Scientist: A leucine in the target's N-terminal loop lies where the nanobody's CDR2 and CDR3 meet. The target is UPF0235 protein D3874_17035, from Alphaproteobacteria.

Its sequence is: MTGLPYSAEAGGKAVRLAVKLTPRASRNALDSIVAGADGRAALVIRLNAPPVDGAANEALIRFVADGLHLPKSAVVIKSGHTSRQKLLVIEGAAPALLQRIEEWLKAALSKSRQGAP

The starting nanobody is: DVQLVESGGGLVQAGGSLRLSCAASGFTFTVLATYWGRQAPGKGREWVSGIYDFIDYIAYAKSVKGRFTISRDNAKNTLYLQMNNLKPEDTALYYCARVERGGGITEYWGQGTQVTVSS

Here is the predicted structure of the unmutated complex.
């Protein structure tokens, strides 16, 4: 497993994305990279959504799909449906997905945003 | 071939400090990230701190934030971890890792350097 919060699946048809969800935020945002509950790197995603499993999960899928310019059906929560620590699978050609994720992270986590609340 | 060699580990009393080094060589692809991980006896590997080069971002695990500082000397291809106010629970094998993008994503690991914090 890499020290990145994402990795390509074997076969090149999907990418895994580790997420730590922060609900009840004032706005939806890709916030930071932290250690998740298992000690591996994860993306902190803040959502303006109640901490009710269905609503938070739907908001997360929408936020990630929108950020990557993908249909919602391409984003699946593989594990952590009732946990703030979630593992997502994003379906599609891995090289293109990795590039989209890198661009998304650059836009959200550039050095000028480091340390912002 | 990518080679990563850690040094600077040792035995230190609680409250003490150590500075770890990781010398890197043999790389052929664009770096995505360089980071420190650790593995305590009987536990899985834990990410500690990373420099995410592709986004110019430095991050720390909550358990070490404010006590540990990651840095790098690009001229020497060396990654550092300054560890202050060490605690017994920081006892672990510390290893560095380098993540590269070529045709896919490849991660390389060092063999590690032991840090033991006694109370």
């Amino acid at each position: 497993m890499t020290g990145l919060p994402y990795s390509a699946e074997a076969g090149g048809k999907a990418v895994r994305l580790a997420v730590k969800l922060t609900p009840r935020a004032s706005r939806n945002a890709l916030d930071s990279i932290v250690a998740g509950a298992d000690g591996r790197a994860a993306l902190v995603i803040r959502l303006n959504a109640p901490p009710v499993d269905g609503a938070a999960n739907e908001a997360l899928i929408r936020f990630v799909a929108d950020g990557l310019h993908l249909p919602k059906s391409a984003v699946v929560i593989k594990s952590g449906h009732t946990s703030r620590q979630k593992l997502l699978v994003i379906e599609g050609a891995a090289p293109a997905l990795l590039q989209r994720i890198e661009e998304w992270l650059k836009a959200a986590l550039s050095k000028s945003r480091q340390g912002a609340p | 071939d990518v080679q990563l060699v850690e040094s600077g580990g040792g035995l230190v009393q609680a409250g003490g400090s150590l500075r770890l080094s990781c010398a890197a060589s043999g790389f052929t692809f664009t770096v995505l990230a360089t980071y420190w991980g650790r593995q305590a006896p009987g536990k899985g590997r834990e990410w500690v701190s990373g420099i995410y080069d592709f986004i110019d971002y430095i991050a720390y695990a909550k358990s070490v934030k404010g006590r540990f500082t990651i840095s790098r000397d690009n001229a020497k291809n060396t990654l550092y971890l300054q560890m202050n106010n060490l605690k017994p629970e920081d006892t672990a094998l510390y290893y560095c890792a380098r993540v590269e993008r070529g045709g896919g994503i490849t991660e390389y690991w060092g063999q590690g350097t032991q840090v033991t914090v006694s109370s």

Colleague: That leucine is target L4. Numbering runs sequentially along each chain, without an antibody scheme. Every structure here is predicted, and every binding outcome is inferred from those structures rather than measured.

Scientist: Each step edits the best design so far, the baseline. First is D56G, at a CDR2 aspartate with no steady target contact. Does this version have improved predicted binding?

Colleague: No, predicted binding is on a par, so D56 stays. The glycine makes a backbone hydrogen bond to target R113, with no evident benefit.

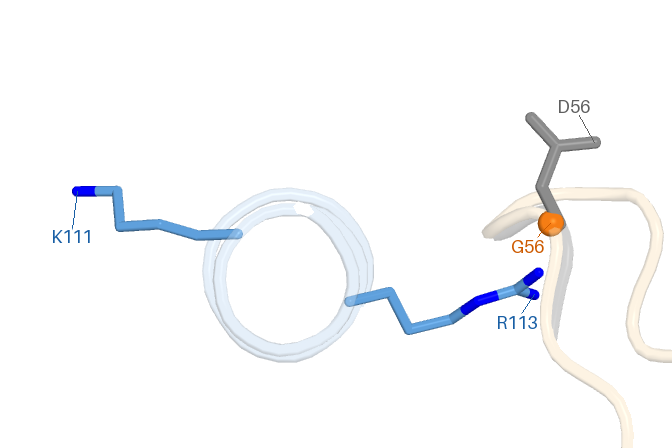
D56G is shown with the old side chain in gray, the new residue in orange, and target K111 and R113 in blue. In every panel, a dashed line is a polar contact in that particular model; the discussion ignores those that don't recur across predictions.

Scientist: In CDR3, V99 rests against target L4. Briefly, V99D and binding?

Colleague: It improves predicted binding and joins the baseline. The aspartate still touches target L4, adds contact with T2, and hydrogen-bonds to T2 and the G3 backbone. Binder Y35 also bonds to the target's M1 backbone, while binder F54 leaves target Y6. The carboxylate probably satisfies polar groups on the loop that valine cannot.

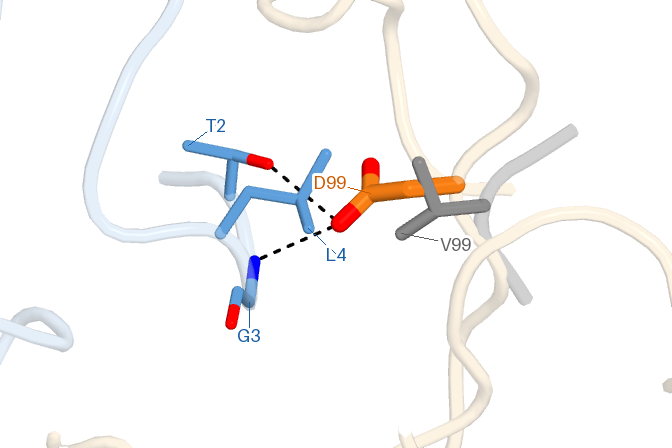
V99D is shown beside target T2, G3 and L4.

Scientist: Y52 in CDR2 touches target G3, L4 and I33, and hydrogen-bonds to the G3 backbone. Say whether Y52S raises binding.

Colleague: It doesn't; it lowers predicted binding sharply, and Y52 stays. The binder can no longer be placed reliably, so its new contacts are unknown. Serine is probably too small and polar to fill the ring's space.

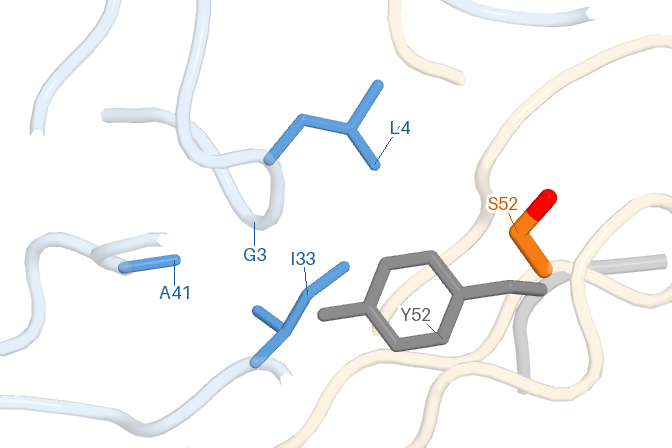
Y52S is shown with target G3, L4, I33 and A41.

Scientist: G104 in CDR3 has no consistent contact with the target. Up, down or flat: how does G104Q affect binding?

Colleague: Down, in the prediction, so glycine remains. Glutamine finds no steady partner either, and the contacts don't explain the decline.

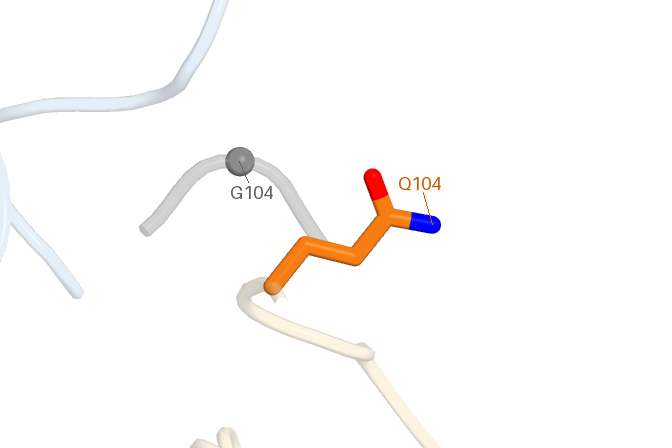
G104Q is shown with the old binder laid onto the new pose and no target residue near enough to draw.

Scientist: Y57 in CDR2 lies against target S32 and I33 and hydrogen-bonds to the I33 backbone. Does Y57H improve on the baseline?

Colleague: No, predicted binding declines, and Y57 stays. Histidine keeps those contacts, and binder W109 gains one with target M1, so the contacts give no clear cause. A more polar ring may suit the surface around target I33 less well.

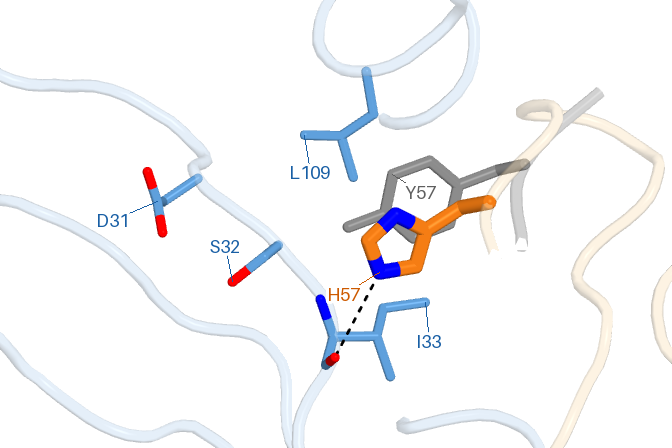
Y57H is shown alongside target D31, S32, I33 and L109.

Scientist: Binder D99 touches target T2 and L4, with hydrogen bonds to T2 and the G3 backbone. Briefly, D99E and binding?

Colleague: It impairs predicted binding, so aspartate remains. Glutamate preserves those interactions and adds a bond to the target's L4 backbone. Its extra methylene may bring strain or flexibility that outweighs the added bond.

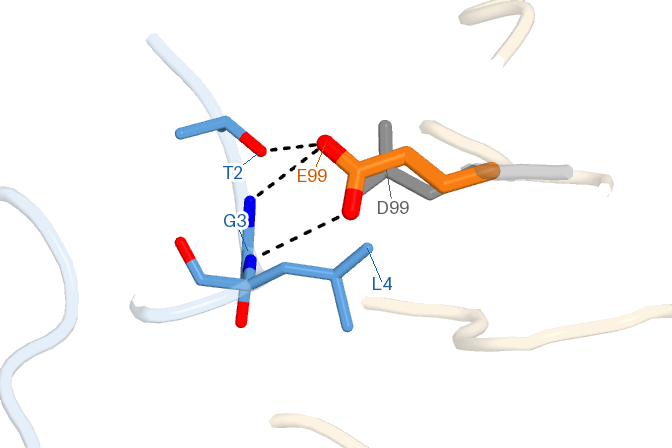
D99E is shown with target T2, G3 and L4.

Scientist: Back to binder Y57, with its contacts to target S32 and I33 and its bond to the I33 backbone. Say whether Y57L raises binding.

Colleague: It doesn't; predicted binding is flat, and the baseline holds. Leucine touches only target I33, without the hydrogen bond. Binder W47 gains target M1, while binder R101 nears the likewise positive target K106. Taken with histidine, this suggests that nonpolar contact matters more here than the bond.

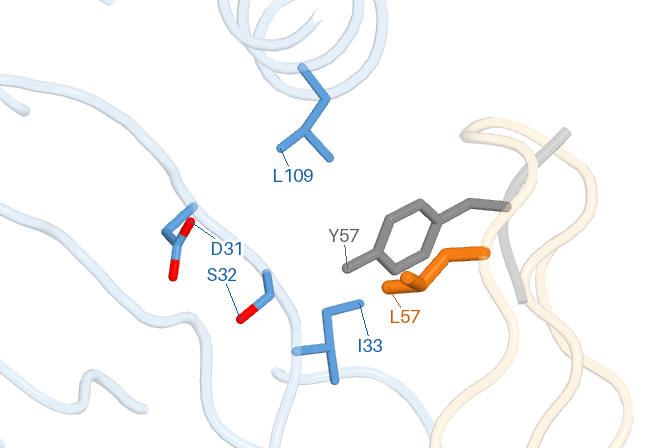
Y57L is shown beside target D31, S32, I33 and L109.

Scientist: A59 in CDR2 only grazes target I33. Up, down or flat for A59V?

Colleague: Predicted binding goes up, and V59 is carried forward. Valine sits against target I33 and V34, probably filling space along this hydrophobic strand. Binder W47 trades its backbone hydrogen bond with target G39 for packing, binder W109 reaches target M1, and binder Y35 leaves target T2.

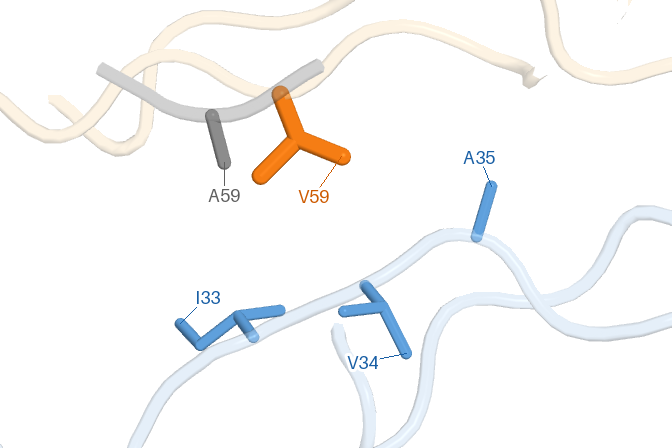
A59V is shown with target I33, V34 and A35.

Scientist: Binder D56 still has no stable partner on the target. Does the D56N version bind better than the baseline?

Colleague: No, computed binding is about equal, so D56 stays. Asparagine makes no steady contact either, suggesting that the charge here matters little.

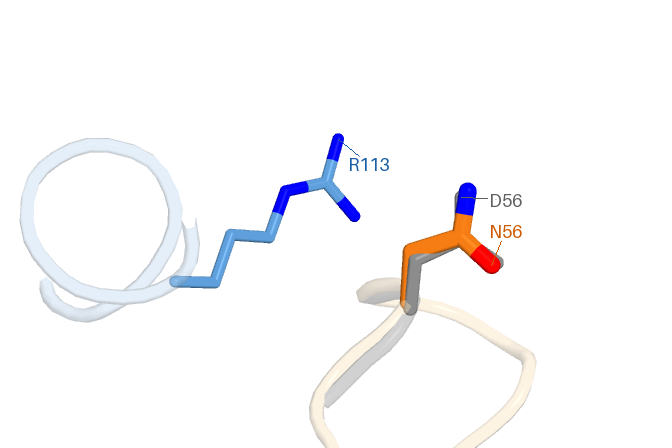
D56N is shown near target R113.

Scientist: Y35 in CDR1 touches target G3 and hydrogen-bonds to the backbones of target M1 and G3. Briefly, Y35N and binding?

Colleague: It greatly impairs predicted binding and is dropped. Asparagine scarcely reaches target G3, and the pose shifts. Binder W47 picks up target M1, T2 and G3, while binder L32, Y52 and F54 lose target L4, I33 and K106, respectively. Tyrosine's reach probably helps position the whole interface.

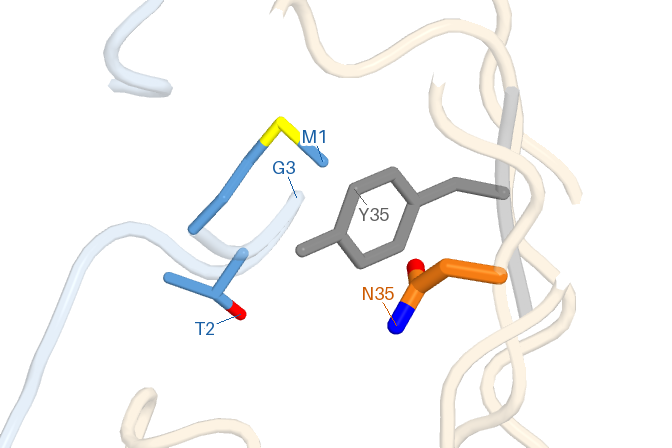
Y35N is shown beside target M1, T2 and G3.

Scientist: I55 in CDR2 leans on K106 and L109 of a target helix. Say whether I55T raises binding.

Colleague: It doesn't; modelled binding falls steeply, and I55 stays. Threonine keeps target K106 but loses L109. Binder F54, E107 and W109 also lose target E102, T2 and M1, respectively, though binder W47 gains M1. A smaller, polar side chain probably covers the helix's nonpolar face poorly.

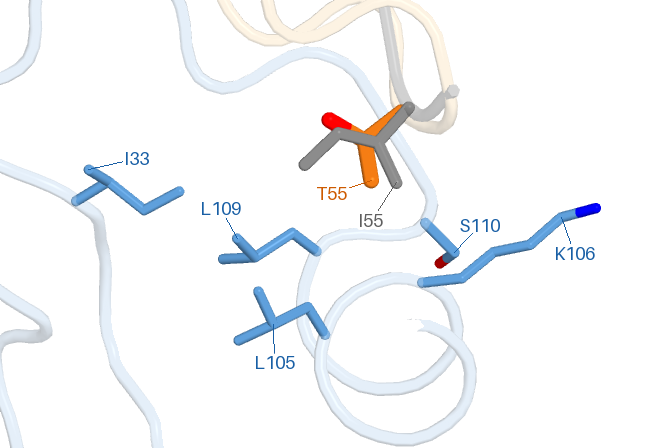
I55T is shown with target I33, L105, K106, L109 and S110.

Scientist: A33 in the binder's CDR1 touches target L4. Up, down or flat for A33L?

Colleague: Up, by the prediction, making this the baseline. Leucine covers both target G3 and L4, probably filling room that alanine leaves empty. Its neighbours adjust: binder Y35 loses its bond and contact with target G3 and touches T2, binder W47 gains target G3 and a backbone bond with target A37, and binder V59 leaves target I33.

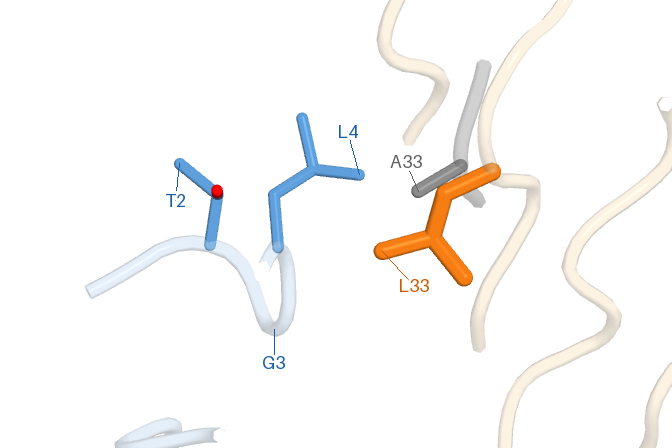
A33L is shown alongside target T2, G3 and L4.

Scientist: Binder G104 remains without a steady target contact. Does G104V improve binding over the baseline?

Colleague: No, predicted binding is level, and G104 stays. Valine also makes no lasting contact. Glycine is apparently not essential, though why valine is tolerated and glutamine isn't remains unclear.

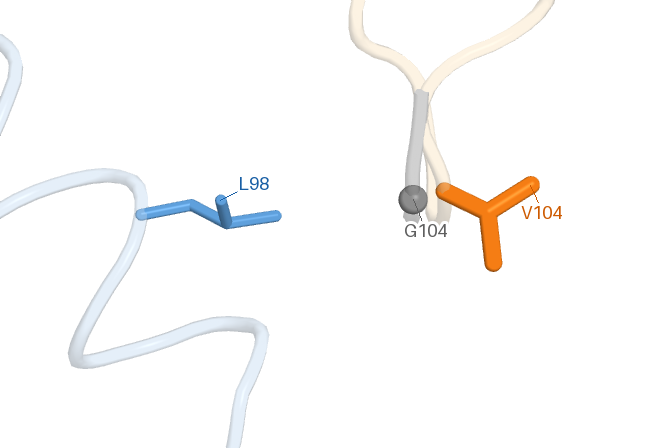
G104V is shown near target L98.

Scientist: Binder I55 still touches target K106 and L109. Briefly, I55L and binding?

Colleague: No real effect is predicted, so isoleucine remains. Leucine keeps target K106 and exchanges L109 for L105, while binder R45 reaches target M1. Unlike threonine, either hydrophobic side chain seems to serve against this helix.

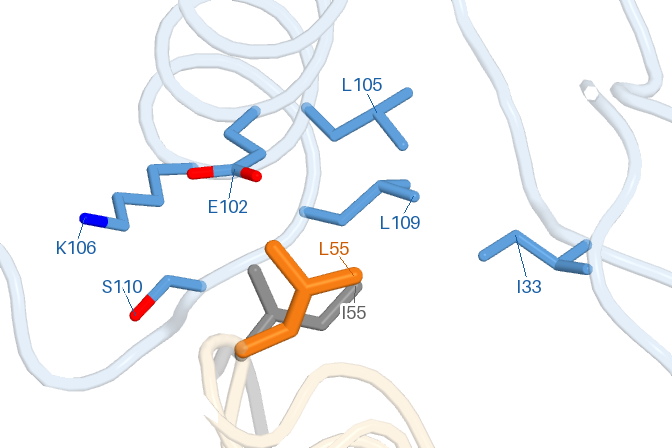
I55L is shown with target residues including E102, L105, K106 and L109.

Scientist: Binder L33 rests on target G3 and L4. Say whether L33F raises binding.

Colleague: It doesn't; it lowers predicted binding a great deal, and L33 stays. Phenylalanine touches the same residues, but binder Y35 loses target T2, and binder W47 loses its contact and backbone bond with target A37. The rigid ring probably overfills a space that accommodates leucine.

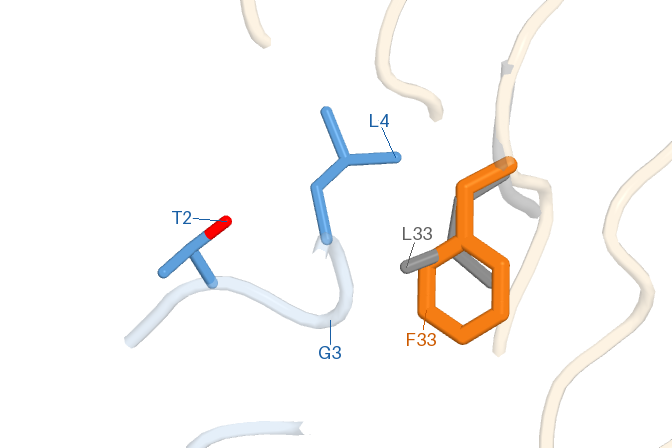
L33F is shown beside target T2, G3 and L4.

Scientist: Binder Y52 still contacts target G3, L4 and I33 and bonds to the G3 backbone. Up, down or flat for Y52H?

Colleague: Far down in the prediction, leaving the baseline unchanged. No trustworthy pose emerges from which to read contacts. As with serine, a smaller, more polar side chain may be a poor match for target L4 and I33.

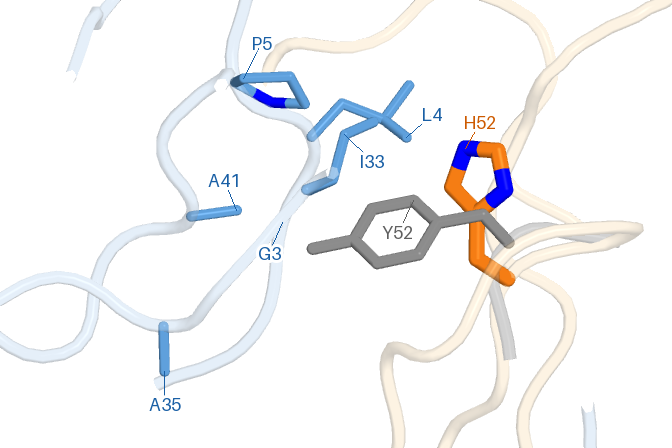
Y52H is shown with target G3, L4, P5, I33, A35 and A41.

Scientist: Y52F removes the hydroxyl from that same tyrosine, which bonds to target G3 and touches G3, L4 and I33. Does this version have improved binding?

Colleague: Yes, predicted binding improves, and F52 joins the baseline. The ring gives up target G3 and lies against L4, P5 and I33. Binder Y35 leaves target T2 and regains its contact and bond with G3. Binder R45 gains target M1, and binder W47 loses target A37. The site probably favors a large nonpolar ring, with the hydroxyl dispensable when a neighbour can satisfy the backbone.

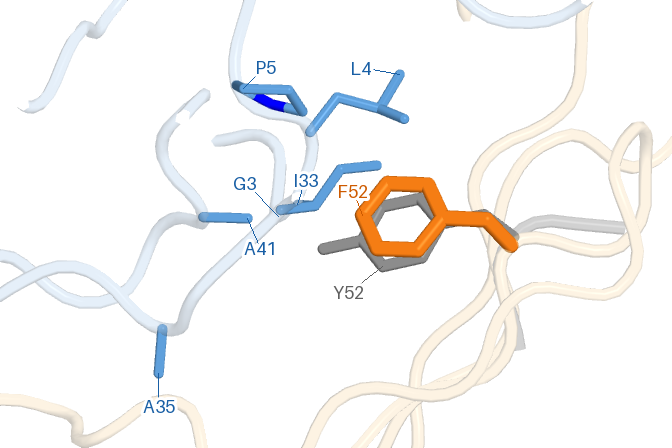
Y52F is shown among target G3, L4, P5, I33, A35 and A41.

Scientist: Which design is best overall?

Colleague: The one carrying A33L+Y52F+A59V+V99D. It is predicted to bind far better than the start, with a confidently modelled interface.

Its sequence is: DVQLVESGGGLVQAGGSLRLSCAASGFTFTVLLTYWGRQAPGKGREWVSGIFDFIDYIVYAKSVKGRFTISRDNAKNTLYLQMNNLKPEDTALYYCARDERGGGITEYWGQGTQVTVSS

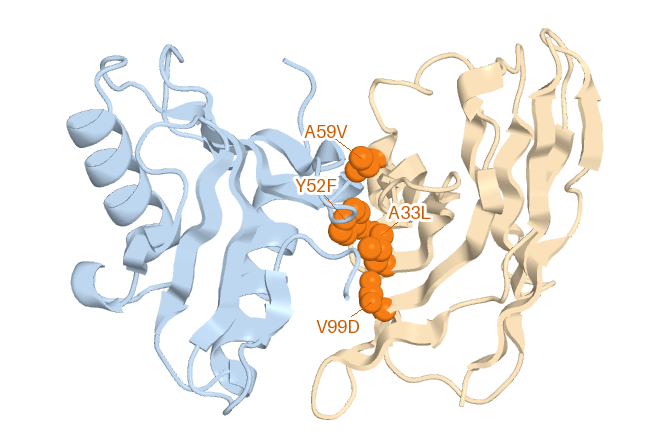
The final complex is shown with the target in pale blue, the binder in pale orange, and the side chains changed by A33L+Y52F+A59V+V99D as orange spheres.

Scientist: So what does this target want from a binder?

Colleague: The predictions favor nonpolar cover for target L4 and I33, with hydrogen bonds to the N-terminal loop around T2 and G3. On the binder, that means leucine at 33, phenylalanine at 52, a far-reaching tyrosine at 35 and a short aspartate at 99.

Along the target strand, they favor valine at binder position 59 and tyrosine or leucine at 57. Against the helix, binder position 55 suits isoleucine or leucine. Binder W47, F54 and I105 also line the interface, and binder R101 forms a salt bridge with target E102, but no step tests them. The edits at binder positions 56 and 104 bring no gain.

The predictions disfavor smaller polar replacements at binder positions 35, 52 and 55 especially, along with histidine at 57 and glutamine at 104. They also disfavor excess size beside the loop, as with phenylalanine at 33 or glutamate at 99, where fit appears to matter more than added bulk or another hydrogen bond.